The target is D-aminoacyl-tRNA deacylase.

Target sequence: MFICDFRLLAILQRVLSASVTVDKEVVSSIGKGILVLAAMAPGDTEKEADSLAKKIVKLKLWDDDNGGRWKHSVQDIGGEILCVSQFTLLASTKKGNKPDFHGAMGGDEAKKLYQYFFQKVQQGYQAEKVKDGVFQAMMQVALVNDGPVTLEVTANPPPPPQPPSTNGGASS

Starting binder sequence: DNTKPRRIVMDVPYLDADGDIKEMEFVAEMSADELAAYLARLARGSDSEGERSLARIALFQLPFALNGPEATHVVPN

In silico complex, binder last:
Amino acid sequence: MFICDFRLLAILQRVLSASVTVDKEVVSSIGKGILVLAAMAPGDTEKEADSLAKKIVKLKLWDDDNGGRWKHSVQDIGGEILCVSQFTLLASTKKGNKPDFHGAMGGDEAKKLYQYFFQKVQQGYQAEKVKDGVFQAMMQVALVNDGPVTLEVTANPPPPPQPPSTNGGASS
Amino acid sequence: DNTKPRRIVMDVPYLDADGDIKEMEFVAEMSADELAAYLARLARGSDSEGERSLARIALFQLPFALNGPEATHVVPN
Repeated sequence: MFICDFRLLAILQRVLSASVTVDKEVVSSIGKGILVLAAMAPGDTEKEADSLAKKIVKLKLWDDDNGGRWKHSVQDIGGEILCVSQFTLLASTKKGNKPDFHGAMGGDEAKKLYQYFFQKVQQGYQAEKVKDGVFQAMMQVALVNDGPVTLEVTANPPPPPQPPSTNGGASS
Repeated sequence: DNTKPRRIVMDVPYLDADGDIKEMEFVAEMSADELAAYLARLARGSDSEGERSLARIALFQLPFALNGPEATHVVPN
């Protein structure tokens, strides 16, 4: 039986702008919108990708004109979405001091599922407003945060995070 | 100077179980390097998925608390 903490995972950052540079050339850029850092886990299927893509497009990360918080989606503001693949989100060190990437999907399988996910974000929104990086390239992803607002989104969400018992619990 | 203790405050938004956005104030009194190392250890090593998730979010936001809204990620894929 698997102890399953594997799931399709995205980190979302609300941005005023973002861009992808490979070998000192900008290959894609967006203005106001969402930067999506996505990781494909073993056992993820197209159903998980569908669910995640829908959530990203519908998530209300912007306030309305009257100061009401969390009222408008990226669609409501006419924003853009930049998607990149980021497998290091699934690293684990449970069995030692070395990072363990066994929670990450294999290269070819991950590419196919990531491309399916990207296409579903395009289909759920507008193709011309959804930009991609370069899969398996070394990328520099530059952004200007709007907030900041950073969220972790999964197809099958875990229980909500519990805060540390005190703020600053990392201090001596 | 990222090696000197300082007070670091950031509001860390997250999704609750119902899909609603909540915010948590995170306050630490330590150097930025110490806080980054602590959050990285939690993100990789905690037995709690919720704590790993919160640590990842806080780690992603830490540069903005220290340096303003601009950042660059290096993505090996």

Every structure and outcome described here is a computational prediction, and none has been checked by experiment.

What happens when the binder takes F64->A in its second helix and P76->D in its third strand? The modelled interaction gets stronger, and this mutant becomes the template, the design on which further substitutions are made. The small A64 still touches target P148 but gives up N145. D76 settles against target M138, which the proline only grazed, and neighbouring binder N77 gains contact with target F135. The end of the strand may be better seated, but neither substitution can take the credit alone.

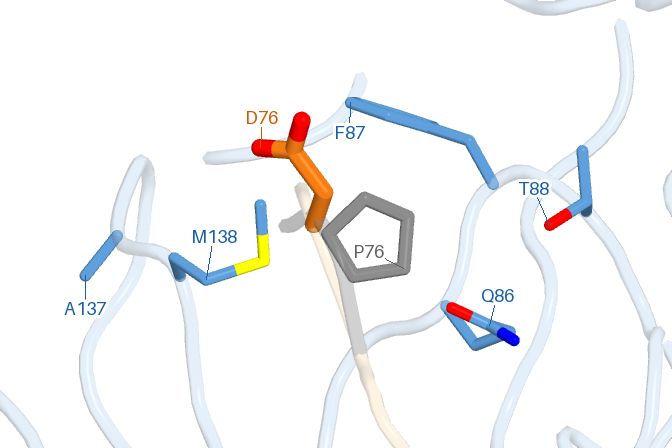
P76->D is shown with the old side chain in gray, the new one in orange, and target Q86, F87, T88, A137 and M138 in blue. Throughout, dashed lines are the polar contacts of just the one model drawn; the text counts only contacts that most of the models share.

What about D33->E in the binder's first helix, together with L66->M in its second? The pair is predicted to be neutral, so the template stays. Both substitutions are conservative, one keeping a negative charge and the other a hydrophobic side chain, and neither position has a lasting contact with the target before or after.

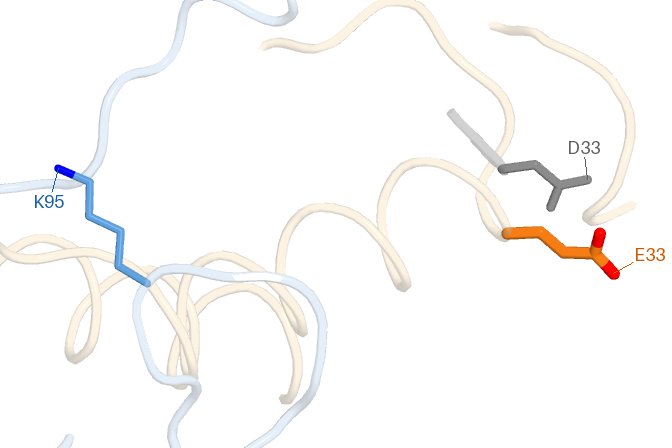
Binder D33->E is shown with target K95.

How does A58->I, in the second helix, affect the design? Predicted affinity increases, and I58 joins the template. The alanine has no stable partner, whereas the larger isoleucine reaches P164 in the target's proline-rich tail. A proline ring offers a nonpolar surface, which plausibly suits this branched hydrocarbon side chain. Binder A64 also picks up contact with target N145.

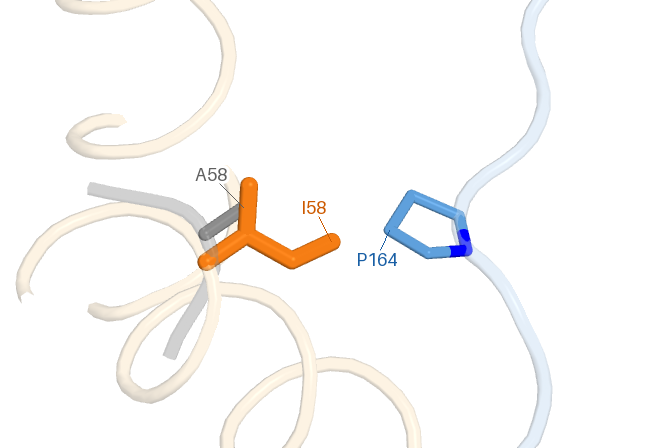
Binder A58->I is shown beside target P164.

What does P69->G do in the loop leading into the third strand? This mutant scores below the template and is set aside. Binder P69 rests against target V144 and N145, and its backbone hydrogen-bonds to N145. Glycine preserves the hydrogen bonding but has no ring to lay against those residues, and binder I58 and M30 also lose contacts with the target's tail. Lost surface contact and a more flexible loop are both plausible causes.

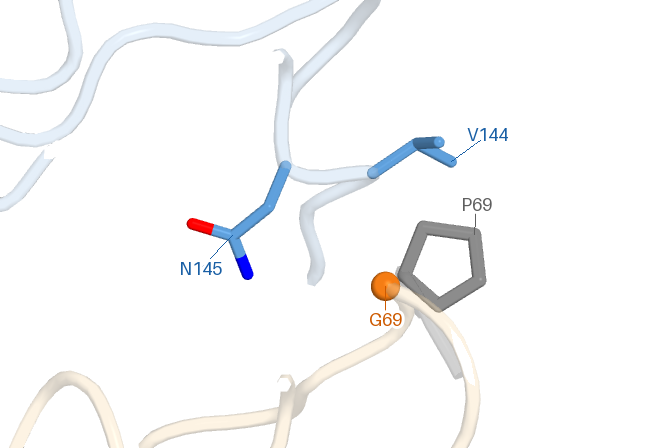
Binder P69->G is shown with target V144 and N145.

How does Y38->Q, in the first helix, compare with the template? Predicted affinity is essentially unchanged, and the tyrosine stays. Binder Y38 forms a hydrogen bond to the backbone of target S165, while glutamine, though also polar, finds no regular partner. That bond therefore seems to contribute little.

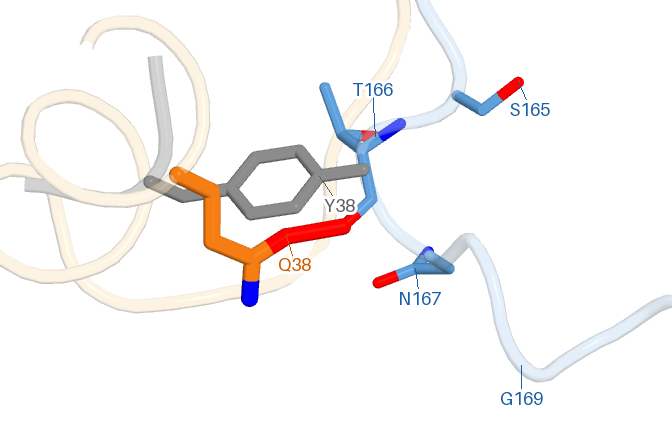
Binder Y38->Q is shown with target S165, T166, N167 and G169.

What follows from A28->L in the second strand? The modelled interaction gets weaker, so A28 is retained. Neither residue stays in touch with the target, and the only contact change is a gain, between binder F26 and target P164. The contacts do not explain this result.

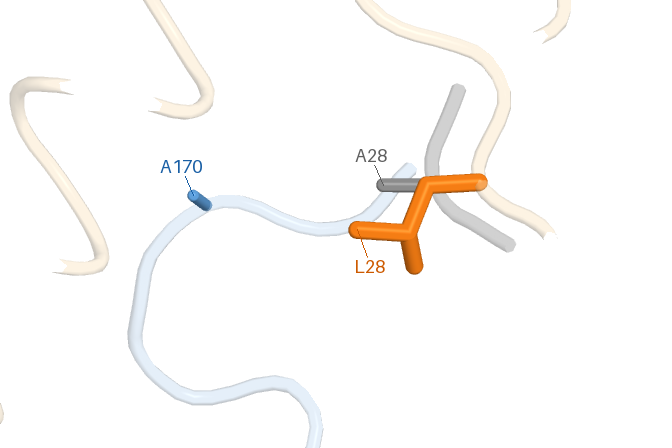
Binder A28->L is shown with target A170.

And M30->I, further along the same strand? It scores level with the template and is not adopted. The long methionine lies against target G169 and A170, near the tip of the tail, and the shorter isoleucine lets go of them. These contacts appear dispensable, so their loss in other mutants is unlikely to explain much.

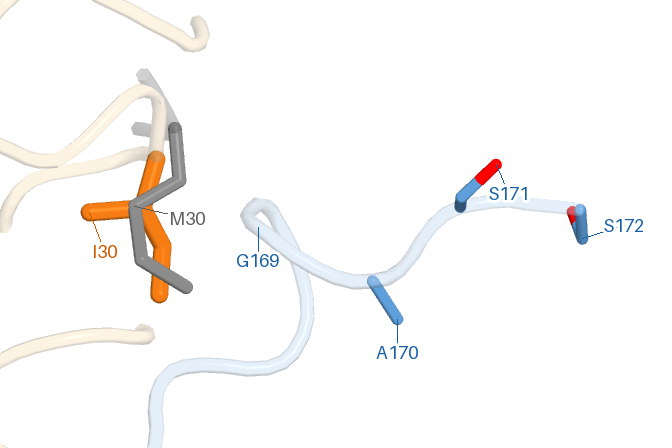
Binder M30->I is shown with target G169, A170, S171 and S172.

What if the second helix takes both E51->K and Q61->L? Together they are predicted to be neutral, and the template is unchanged. Binder position 51 only brushes the tail with either charge. Binder Q61 lies against target P148 and T150 and hydrogen-bonds to the T150 backbone; leucine touches both residues but cannot form that bond. Elsewhere, binder F60 gains contact with target T150 and loses a hydrogen bond to Q13, while binder Y14 and A64 shed contacts. Leucine's nonpolar surface may make up for the missing bond, though the paired substitution leaves this uncertain.

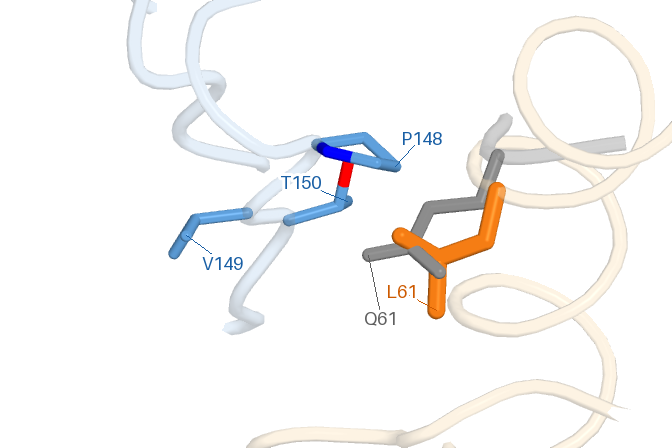
Binder Q61->L is shown with target P148, V149 and T150.

What is the effect of A71->M in the third strand? The modelled interaction is about as strong as before, and the alanine stays. Both residues touch target L143 and pair with it backbone to backbone, a bond that needs no particular side chain. Binder T72 gains contact with target Q140 and A142 while binder H73 loses target L143, changes that may offset each other.

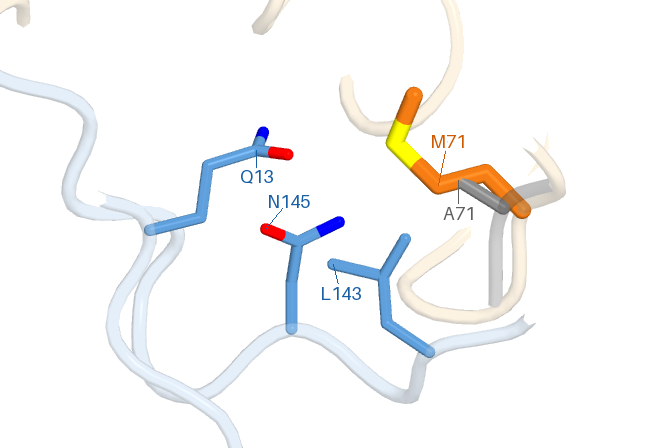
Binder A71->M is shown with target Q13, L143 and N145.

How does the second helix respond to Q61->N? Predicted affinity decreases, and the template keeps Q61. Asparagine carries the same amide on a chain one carbon shorter. It still touches target P148 and hydrogen-bonds to T150, but it neither lies against T150 nor bonds to its backbone. Binder F60 changes its contacts just as it does in the leucine mutant. Since that mutant is tolerated, reaching far enough to cover T150 may matter more than having an amide.

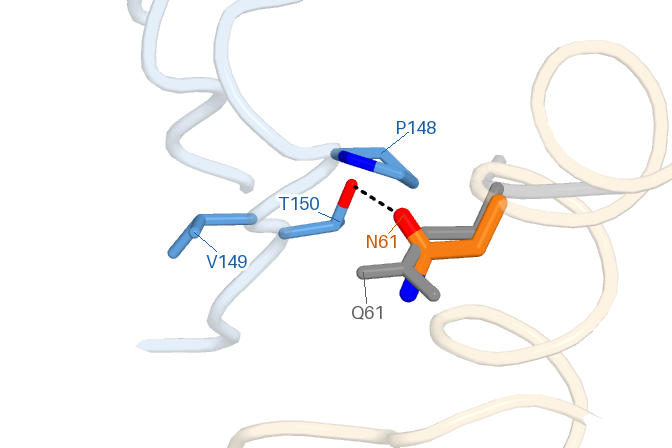
Binder Q61->N is shown with target P148, V149 and T150.

What does P5->A do in the loop near the binder's N-terminus? It is predicted to be neutral and is not carried forward. Neither residue has a persistent contact with the target, and whatever stiffness proline gives this loop seems unimportant to the interface.

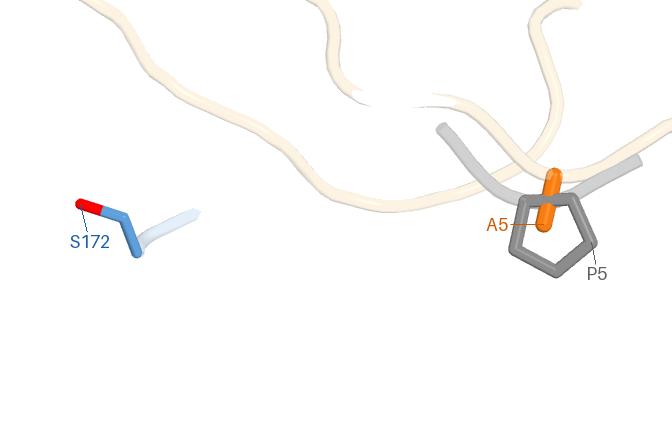
Binder P5->A is shown with target S172.

Suppose Q61->R is combined with D76->P, which restores the starting residue in the third strand: what then? The mutant scores below the template and is dropped. Arginine keeps contact with target P148 and T150 but loses the bond to the T150 backbone. P76 touches target T88 in place of M138, and binder N77 loses its hydrogen bond to the backbone of target S85 while gaining contact with A137. The new charge at position 61, the rearranged strand end, or both could be responsible.

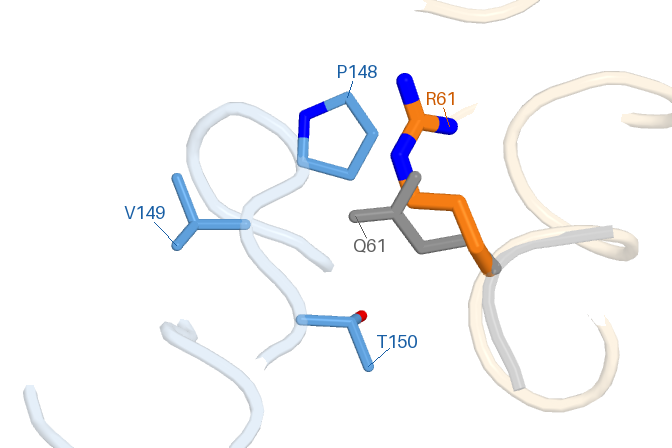
Binder Q61->R is shown with target P148, V149 and T150.

What comes of E51->R in the second helix together with N77->K at the binder's C-terminus? The combination is predicted to be deleterious, so the template stands. Binder N77 hydrogen-bonds to the backbone of target S85 and Q136 and nestles against F87 and F135; lysine merely touches Q136 and A137. R51 loses the glutamate's slight contact with the tail, and binder Y38 and I58 lose their links to it too. An amide can both donate and accept hydrogen bonds, making the loss of N77 a plausible cause, although this mutant does not isolate it.

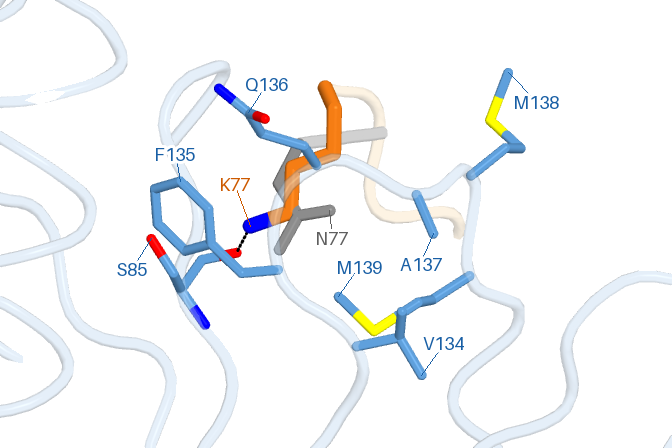
Binder N77->K is shown with target S85 and the stretch from V134 to M139.

Where does R44->F, in the first helix, leave the design? Predicted affinity holds steady, and R44 remains. Arginine touches target S92, whereas the aromatic ring lies against L90 and A91, and binder I58 loses target P164. This looks like an exchange of contacts with no net benefit.

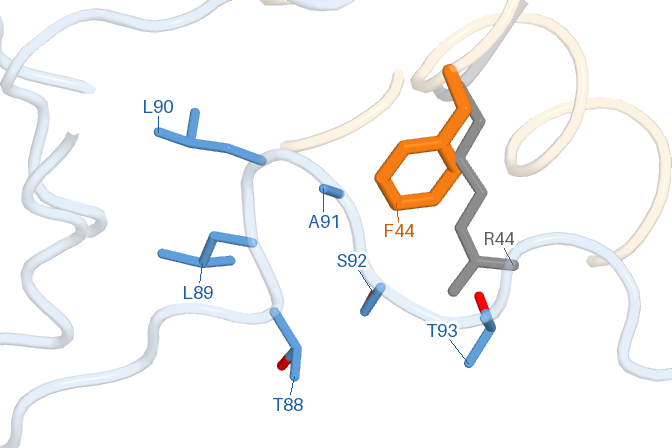
Binder R44->F is shown with the target stretch from T88 to T93.

What about Q61->V in the second helix? The modelled interaction gets weaker, and glutamine is again retained. The short, branched valine touches target P148 but loses both the contact with T150 and the bond to its backbone. As with asparagine, insufficient reach is a reasonable explanation, and valine is also less suited to a helix than glutamine or leucine.

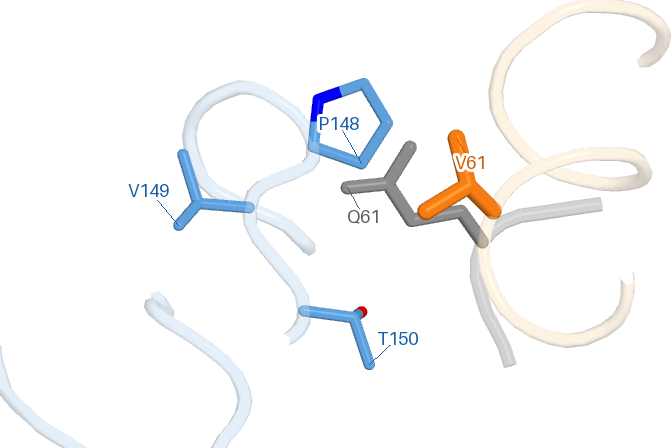
Binder Q61->V is shown with target P148, V149 and T150.

What happens with P13->L in the first strand? Predicted affinity increases by a large margin, and this mutant becomes the template. Leucine keeps the proline's contacts with target V149 and L151 and also reaches W70. It probably fills this hydrophobic patch more completely, and removing proline may also let the strand adopt a more regular shape. Elsewhere, binder E49 gains a salt bridge with target R7, while a few contacts disappear, including that of binder E23 with target W70.

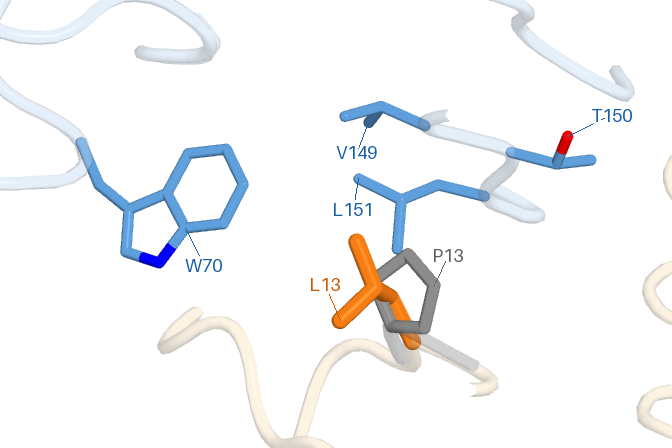
Binder P13->L is shown with target W70, V149, T150 and L151.

How does E51->K fare on its own in this template? It scores about the same and is not kept. The glutamate here touches target P164, while lysine touches Q162. Both partners are uncharged, which may be why reversing the charge matters so little.

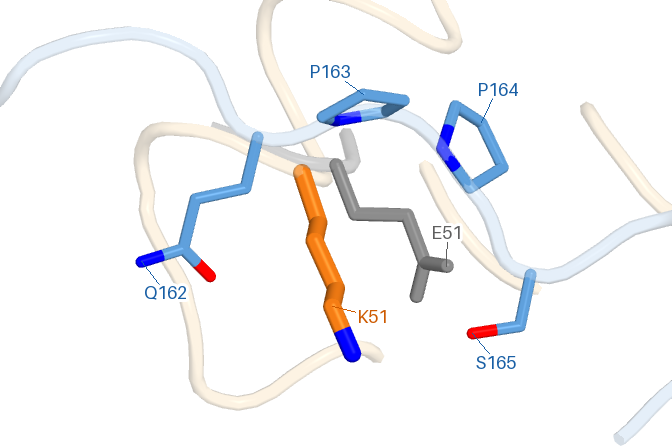
Binder E51->K is shown with target Q162, P163, P164 and S165.

What if E49->Q and E51->D are made together in the second helix? The pair is predicted to be neutral, leaving the template as it is. Q49 gives up the salt bridge with target R7 and the contact with P159, touching P158 instead, and the shorter D51 no longer reaches P164. Binder Y38 and S48 also lose hydrogen bonds to the tail. The salt bridge thus seems dispensable, and is unlikely to be the main source of the gain from P13->L.

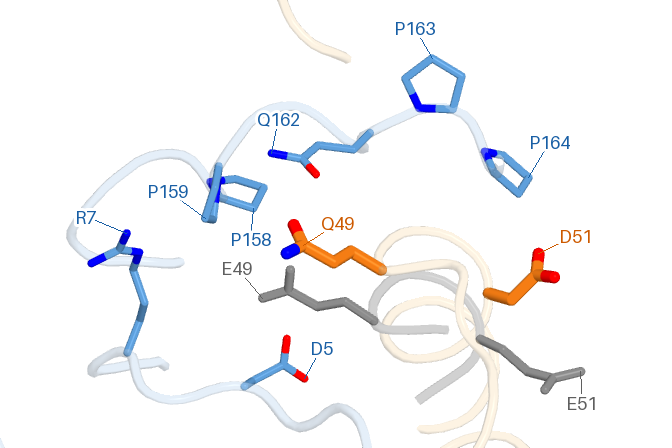
Binder E49->Q and E51->D are shown with target D5, R7, P158, P159, Q162, P163 and P164.

The best design overall carries P13->L, A58->I, F64->A and P76->D. It scores far above the starting binder, and its interface is predicted with confidence.

Final binder sequence: DNTKPRRIVMDVLYLDADGDIKEMEFVAEMSADELAAYLARLARGSDSEGERSLARIILFQLPAALNGPEATHVVDN

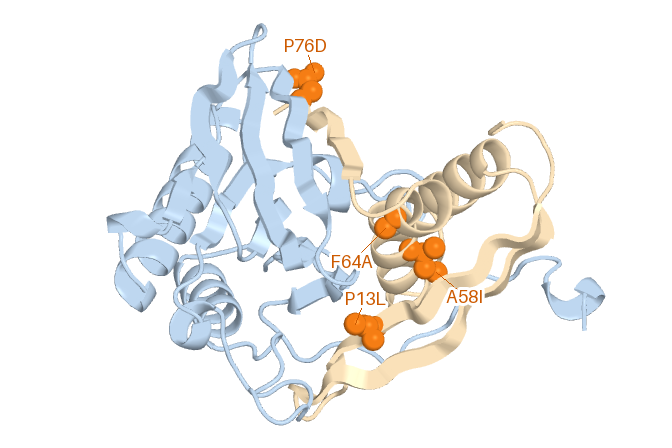
The final complex is shown with the target in pale blue, the binder in pale orange, and the side chains that differ from the start as orange spheres.

So what does this target want from a binder? The predictions favor hydrophobic side chains large enough to reach its nonpolar surfaces: above all leucine at binder position 13, against target W70, V149 and L151, and also isoleucine at 58, against target P164. They favor proline over glycine at 69, against target V144 and N145. At 61 they favor an uncharged side chain that covers both target P148 and T150, namely glutamine or perhaps leucine. Binder A64 and D76 are favored as a pair, and the hydrogen-bonding amide of N77 is probably worth preserving.

The modelled interface also rests on backbone pairing of binder A71, H73 and V75 with target L143, V141 and M139, on binder F60 against target I11, L37 and L89, and on binder S53 and R56 bonding to target E152, though of these binder positions only 71 is tested by substitution. Changes at binder positions 30, 38, 44, 49 and 51 can make little difference even when they alter contacts. The predictions argue against short side chains such as asparagine or valine at 61, glycine at 69, leucine at 28, and the pairings of Q61->R with D76->P and of E51->R with N77->K.